# Designing a minibinder against 7,8-dihydroneopterin aldolase

The binder covers a surface of 7,8-dihydroneopterin aldolase made of loops, short helical stretches and neighboring strands, together with both ends of the chain. Prolines and leucines lie there among charged side chains.

Target sequence: MEKISLPKPDIVFIKNLQLDVIIGIYPHERTNSQPITLNLEMEWNNRPAANSDDITLTLDYEKVSNYIKDFAKNSSFQLVETFTELLAKKLIEEFNIPALTIELNKLQAIEQTDAVGVRIYRERDHYLTETLSE

Starting binder sequence: SELAGLSKEEQLRFLRRYTREALAQFSDRRVRRYVWSEYFAAEAEAKVASSEREAARVIEAFVRLVRRLLAAYQ

A model of the two together, with the target as the first chain:
């Protein structure tokens, strides 16, 4: 057998998705939403969709964006770490994503900064998913 | 091929079982991530394929890829 190299994955991305969320530990954060942005990079093999011009073979960034908006609307976590960890798990499972990066930016948390936040990288195997039942 | 004689549902069950068994043979996370990526592409293409014969061709291509990976990475 010829040895093969592992190809660099294609990425579907969402840049600067703007949301108002309840997040943080301070009393004003518990009762008032604050603006955040999310940057996502999701691994997806785009060749099947490209070869057929078939949207059903894409990782549909509109559907992903709508899912994220709903998740954020229904969340009130204290920690950005919890928010990003759970969102990563849900996106990977819901959209069959092999791996992704999520960056969350709090826009109003620290004066004289544009943002502070976290960036995480997660793989499907991190969550020990049972995707092959059924 | 033998897969072409199966229903689409049977073909997809084979694909899932084969992939589960293959993933158990790889410990390198980079290889496993690539196998996941190719599995989801193959599953999606097989689901929308116009016939069981076309779905079988998609699945067989995936199986050939996994065999090459096993030879190269175990």
């Amino acid at each position: 057998m010829e040895k093969i190299s592992l190809p660099k994955p294609d990425i579907v991305f969402i840049k600067n998705l703007q949301l108002d969320v309840i997040i943080g530990i301070y009393p004003h954060e518990r009762t008032n939403s604050q603006p955040i942005t999310l940057n996502l990079e999701m691994e997806w093999n785009n060749r099947p969709a490209a070869n057929s011009d078939d949207i059903t073979l894409t990782l549909d960034y509109e559907k992903v964006s709508n899912y994220i908006k709903d998740f954020a609307k229904n969340s009130s976590f204290q920690l950005v770490e919890t928010f990003t960890e759970l969102l990563a798990k849900k996106l990977i499972e819901e959209f069959n994503i092999p791996a992704l990066t999520i960056e969350l930016n709090k826009l109003q948390a620290i004066e004289q900064t544009d943002a502070v936040g976290v960036r995480i990288y997660r793989e499907r195997d991190h969550y020990l998913t049972e995707t092959l039942s059924e | 091929s033998e897969l072409a004689g199966l229903s689409k549902e049977e073909q997809l069950r084979f694909l899932r079982r084969y992939t589960r068994e293959a993933l158990a043979q790889f410990s390198d996370r980079r290889v496993r991530r690539y196998v996941w990526s190719e599995y989801f592409a193959a599953e999606a293409e097989a689901k929308v394929a116009s016939s069981e014969r076309e779905a079988a061709r998609v699945i067989e291509a995936f199986v050939r890829l996994v065999r090459r990976l096993l030879a190269a990475y175990q």

The binder has 74 residues in three helices. Helix 2 makes most of the contacts, while helix 1 meets the target's C-terminal tail and helix 3 its N-terminal segment. All structures and effects on binding here are computed, not measured.

Each design is made from and compared with the current lead, initially the starting binder. Residues belong to the binder unless marked as the target's.

## The target's chain ends and the rim

Q: R32 in helix 2 forms a salt bridge with target D125, and L65 in helix 3 grazes target I4. What do R32K and L65S do?

A: The calculation strongly disfavors the pair. No reliable bound arrangement emerges, so contacts cannot explain why.

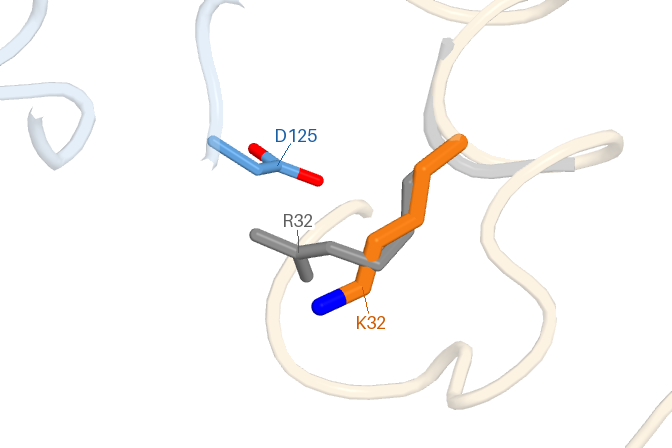
R32K beside target D125, with the old side chain gray, the new one orange and target residues blue. Dashes in these pictures mark polar contacts in a single prediction; the text goes by what most predictions agree on, which may be fewer bonds.

Q: R16 in helix 1 rests against target L132, while R67 in helix 3 has no lasting target contact. How do R16L and R67I fare?

A: The predicted effect is negative. Neither new residue holds onto the target, T19 and Y39 also lose target L132, and R33 loses target P98. A looser hold on the tail may be responsible.

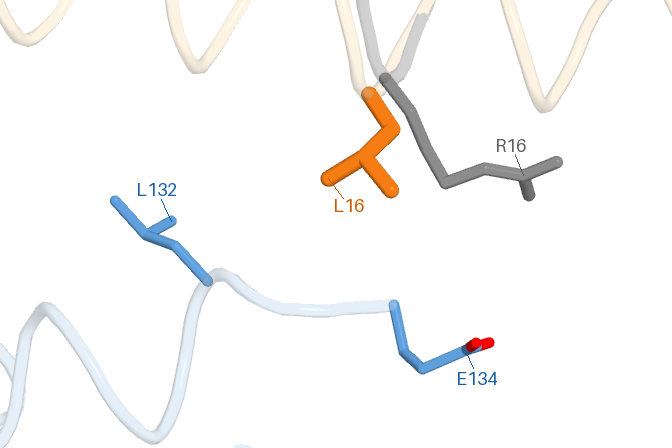
R16L with target L132 and E134.

Q: V48 in helix 2 lies against target L57. What happens with V48I?

A: The prediction is essentially unchanged, and the current lead stays. Isoleucine meets the same leucine, and its extra carbon apparently adds little.

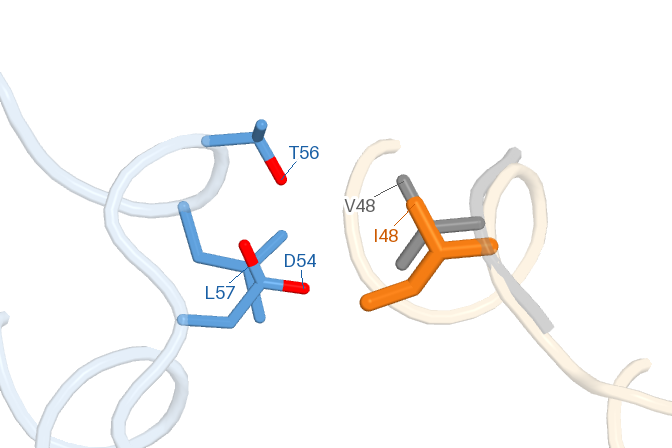
V48I with target D54, T56 and L57.

## The central strands and their surroundings

Q: R33 in helix 2 forms salt bridges with target E43 and E123, hydrogen-bonds to target Y121 and touches target P98 and A99. A72 in helix 3 brushes target I4. What follows from R33I and A72S?

A: This design is favored by the calculation and becomes the current lead. I33 gives up the polar bonds and sits against target A99 and E123. S72 touches target K3 and hydrogen-bonds to the backbone of target I4. Compact nonpolar packing, the new hydroxyl or both may outweigh the lost salt bridges.

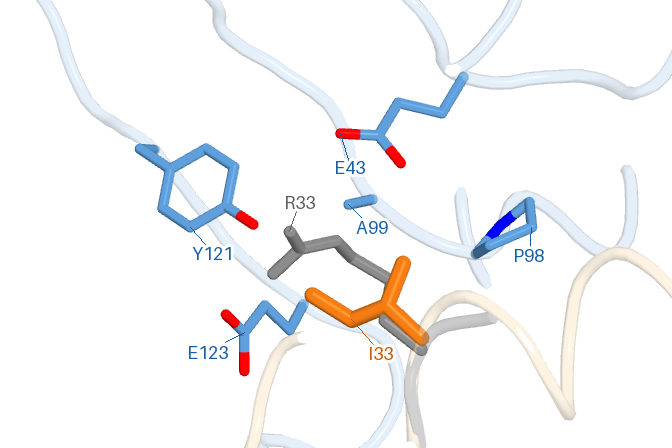
R33I with target E43, P98, A99, Y121 and E123.

Q: In helix 2, V31 touches target L6, and F40 lies against target N96 and R124. What do V31D and F40L do?

A: Their predicted effect is negative. D31 pairs with target K3, and L40 touches target W44 and N96. However, hydrogen bonds vanish from W36 to target D125 and from S72 and Y73 to the backbone of target I4. The new salt bridge probably cannot repay these losses.

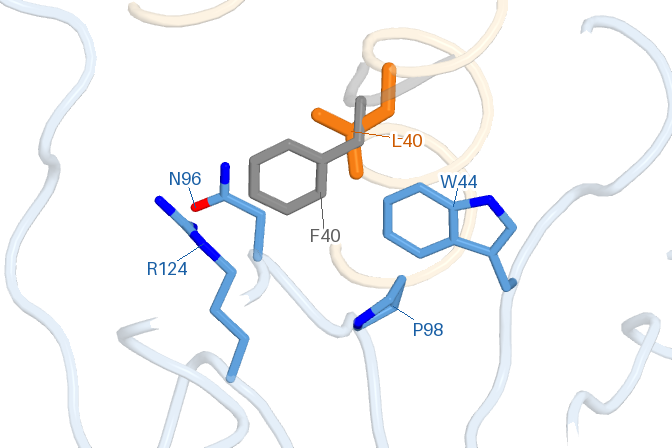
F40L with target W44, N96, P98 and R124.

Q: E38 in helix 2 hydrogen-bonds to target N45. How does E38H fare?

A: The calculation disfavors it. H38 only grazes target N45, and although new contacts form elsewhere, V31 loses target L6 and S37 loses target P98. Glutamate's flexible reach may suit the asparagine better than a ring does.

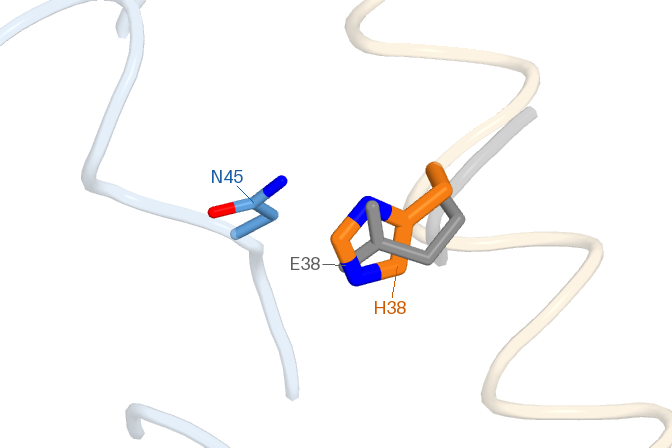
E38H beside target N45.

Q: R29, early in helix 2, forms a salt bridge with target E123. What comes of R29S?

A: The predicted effect is positive, and the edit is carried forward. S29 scarcely reaches target E123, so no new contact explains the gain. A long, flexible arginine may cost more to hold in place than its bridge returns.

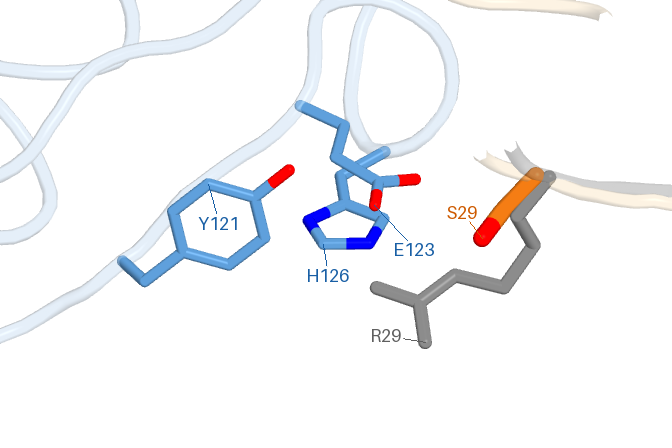
R29S with target Y121, E123 and H126.

Q: R32 still pairs with target D125. What does R32H do?

A: It is disfavored by the calculation. A hydrogen bond replaces the salt bridge, and target P98 loses I33 and S37 while gaining W36. Histidine, shorter and mostly uncharged, is probably a poorer partner for this aspartate.

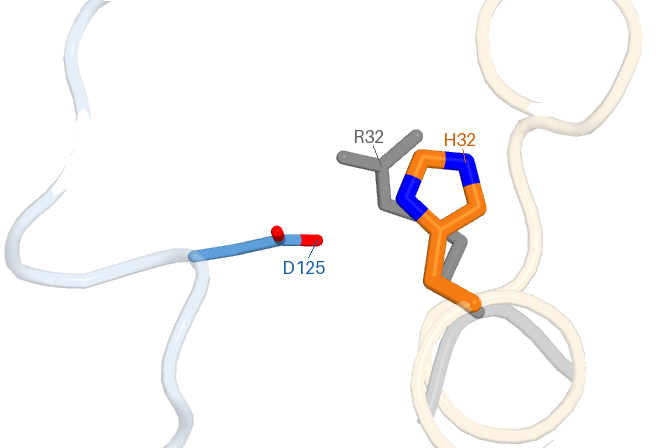
R32H beside target D125.

## Along the face of helix 2

Q: A4, in a loop, has no lasting target contact, and E45 in helix 2 lies against target P48 and L57. How do A4E and E45I fare?

A: The predicted effect is strongly negative. E4 stays free of the target and I45 keeps both partners, while S37 loses target P98 and S72 loses target K3. These modest shifts do not readily explain so large a drop.

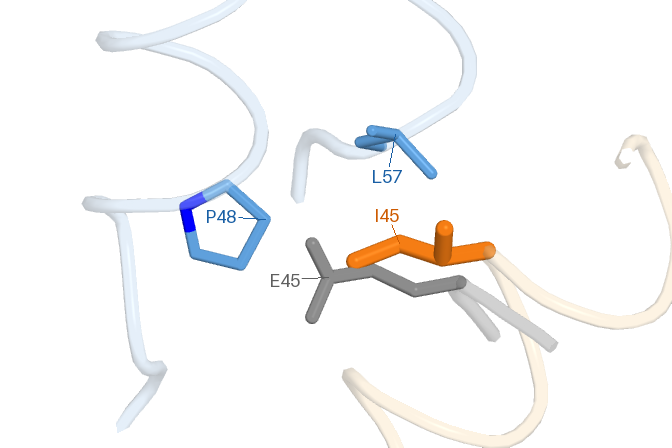
E45I with target P48 and L57.

Q: I33 now touches target P98, A99 and E123, and Y34 covers target L6 and P7. What happens with I33Y and Y34L?

A: The calculation heavily disfavors this design and cannot place it reliably. Tyrosine might crowd the strands, or leucine might cover the N-terminal segment less well than a ring.

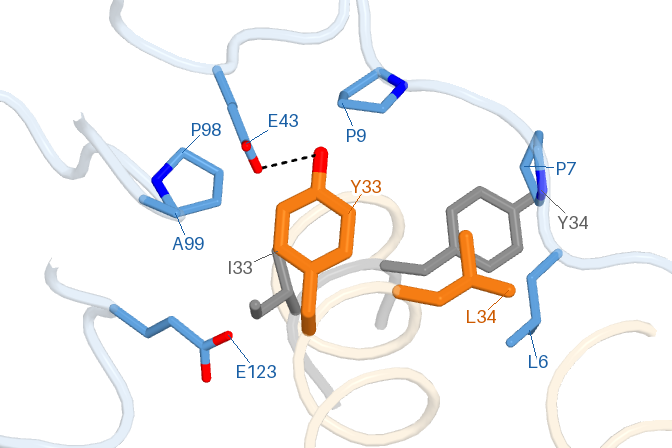
I33Y and Y34L with target residues including L6, P7, P98, A99 and E123.

Q: A41 sits against target N45 and P48, one turn from E45 on target P48 and L57. What do A41V and E45A do?

A: Together they have a large negative predicted effect. No dependable complex results. Branched valine may not fit where alanine does, and shortening residue 45 may remove useful packing.

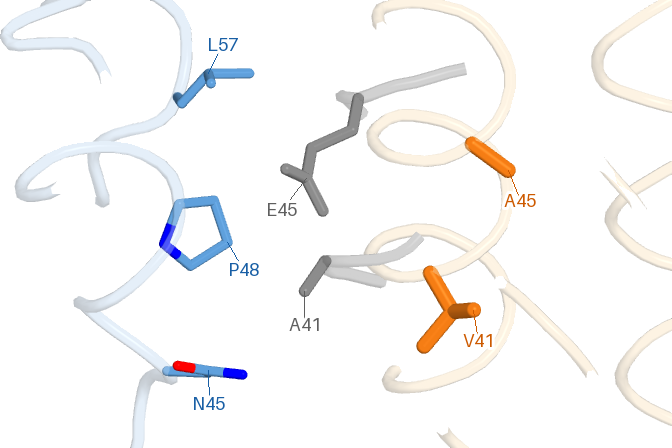
E45A and A41V laid onto the current lead's pose, with target N45, P48 and L57.

Q: I33 lies on target P98, A99 and E123, while S72 touches target K3 and bonds to the backbone of target I4. What follows from restoring the starting residues with I33R and S72A?

A: The reversal is strongly disfavored by the calculation. R33 regains its polar bonds, but R30 loses those it has formed with target E43 and Y121, suggesting that the arginines compete. A72 also gives up the backbone hydrogen bond, so either edit could be responsible.

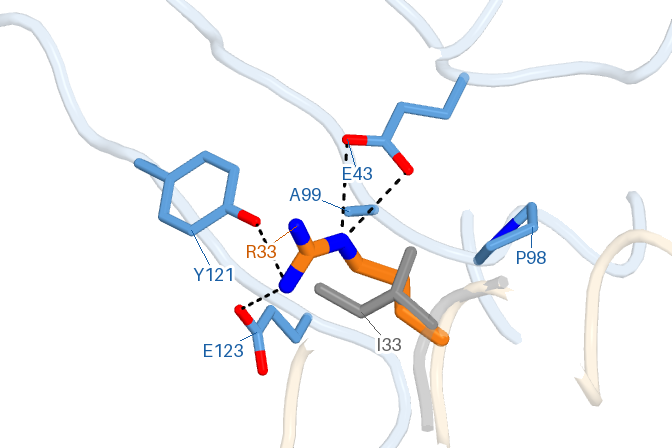
I33R with target E43, P98, A99, Y121 and E123.

Q: In the current lead, E38 bonds to target N45 and R47, and F40 rests on target N96 and R124. How do E38D and F40G fare?

A: The predicted effect is sharply negative, and the binder's placement becomes uncertain. Aspartate's shorter reach, the missing ring and glycine's tendency to loosen helices are all plausible causes.

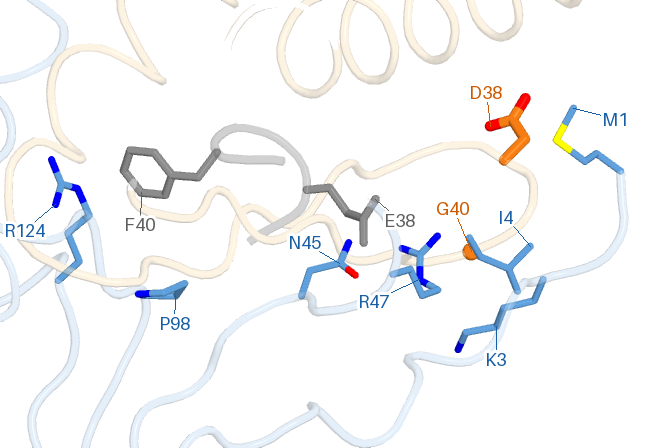
E38D and F40G laid onto the current lead's pose, with target residues including N45, R47, P98 and R124.

Q: With R32 paired to target D125 and F40 against target N96 and R124, what do R32K and F40D do?

A: The calculation disfavors them by a wide margin. K32 keeps the bridge to target D125 and D40 makes one with target R124, but the ring's packing is gone and S37 loses target P98. Charge pairing may be a poor substitute for aromatic surface, though lysine could share the blame.

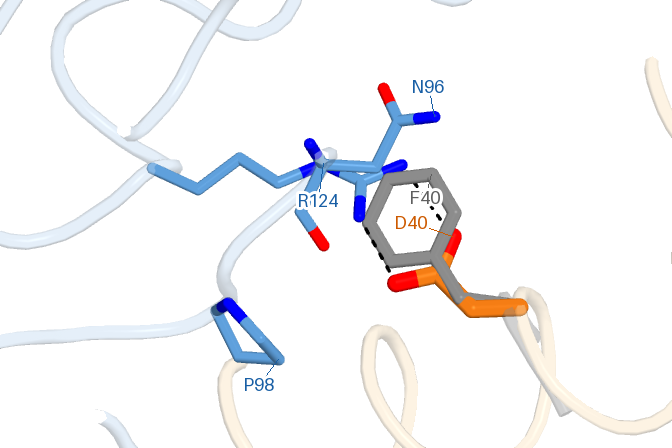
F40D with target N96, P98 and R124.

Q: R13 in helix 1 brushes target E134, and E45 spans target P48 and L57. What comes of R13L and E45D?

A: The predicted effect is negative. L13 remains at the fringe of target E134, while D45 touches only target P48. Target P98 also trades S37 for W36. The shorter acid may cover too little of the rim, though its effect is not isolated.

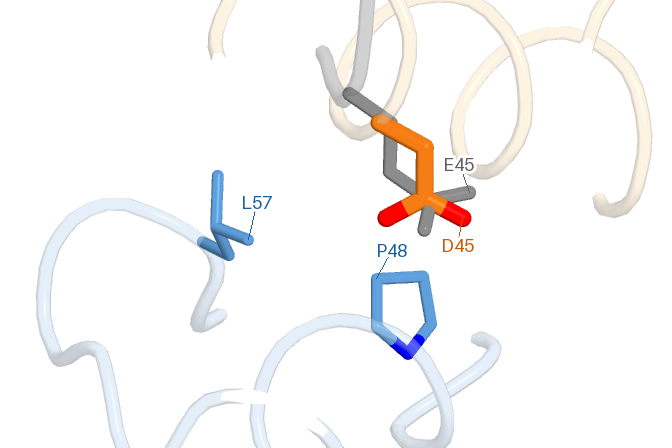
E45D with target P48 and L57.

Q: A44 grazes target L57, and V48 now only skims target T56 and L57. What happens with A44G and V48R?

A: The calculation favors this design, which becomes the current lead. G44 still grazes target L57, while R48 lies along target D54 and L57 and forms a salt bridge with that aspartate. F40 also gains target W44. Arginine's length and charge plausibly suit this mixed patch, although glycine may contribute.

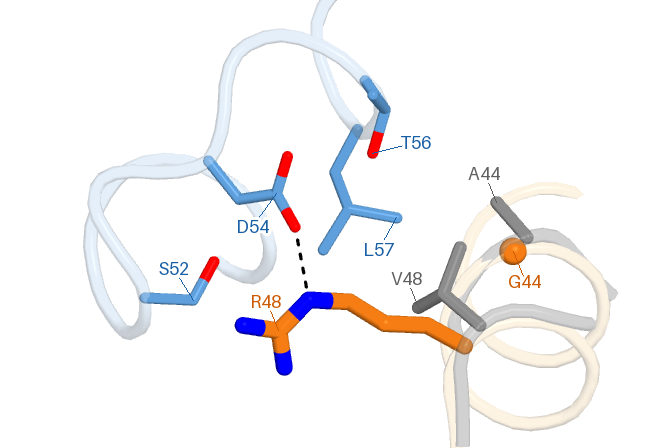
V48R and A44G with target S52, D54, T56 and L57.

## The whole interface

The best design carries R29S, R33I, A44G, V48R and A72S. The calculation strongly favors it over the start and models its interface confidently.

Final sequence: SELAGLSKEEQLRFLRRYTREALAQFSDSRVRIYVWSEYFAAEGEAKRASSEREAARVIEAFVRLVRRLLASYQ

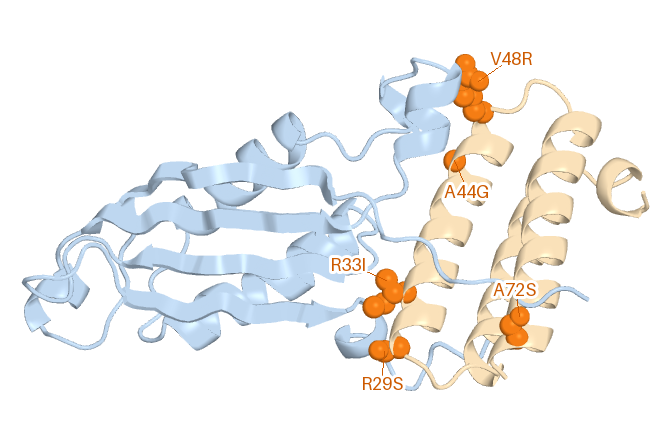
The final complex, with the target pale blue, the binder pale orange and side chains that differ from the start as orange spheres.

The predictions favor a helix 2 that combines nonpolar packing with well-placed charges. Its aromatic residues cover the target: Y34 on target L6 and P7, W36 on target P98, R124 and L128, and F40 on target W44, N96 and R124. Compact I33 and small A41 sit close against the surface. Arginines at 30, 32 and 48 meet target E43, D125 and D54 respectively, while glutamates at 38 and 45 reach target N45 and P48. In helix 3, S72 and Y73 hydrogen-bond to the backbone of target I4.

Single edits argue against histidine at 32 or 38 and for serine over arginine at 29. Paired edits suggest, less firmly, avoiding arginine or tyrosine at 33, loss of the rings at 34 and 40, extra bulk at 41 and replacement of E45. A new salt bridge is not enough in itself: the predictions favor designs that add one while keeping the surrounding packing and hydrogen bonds.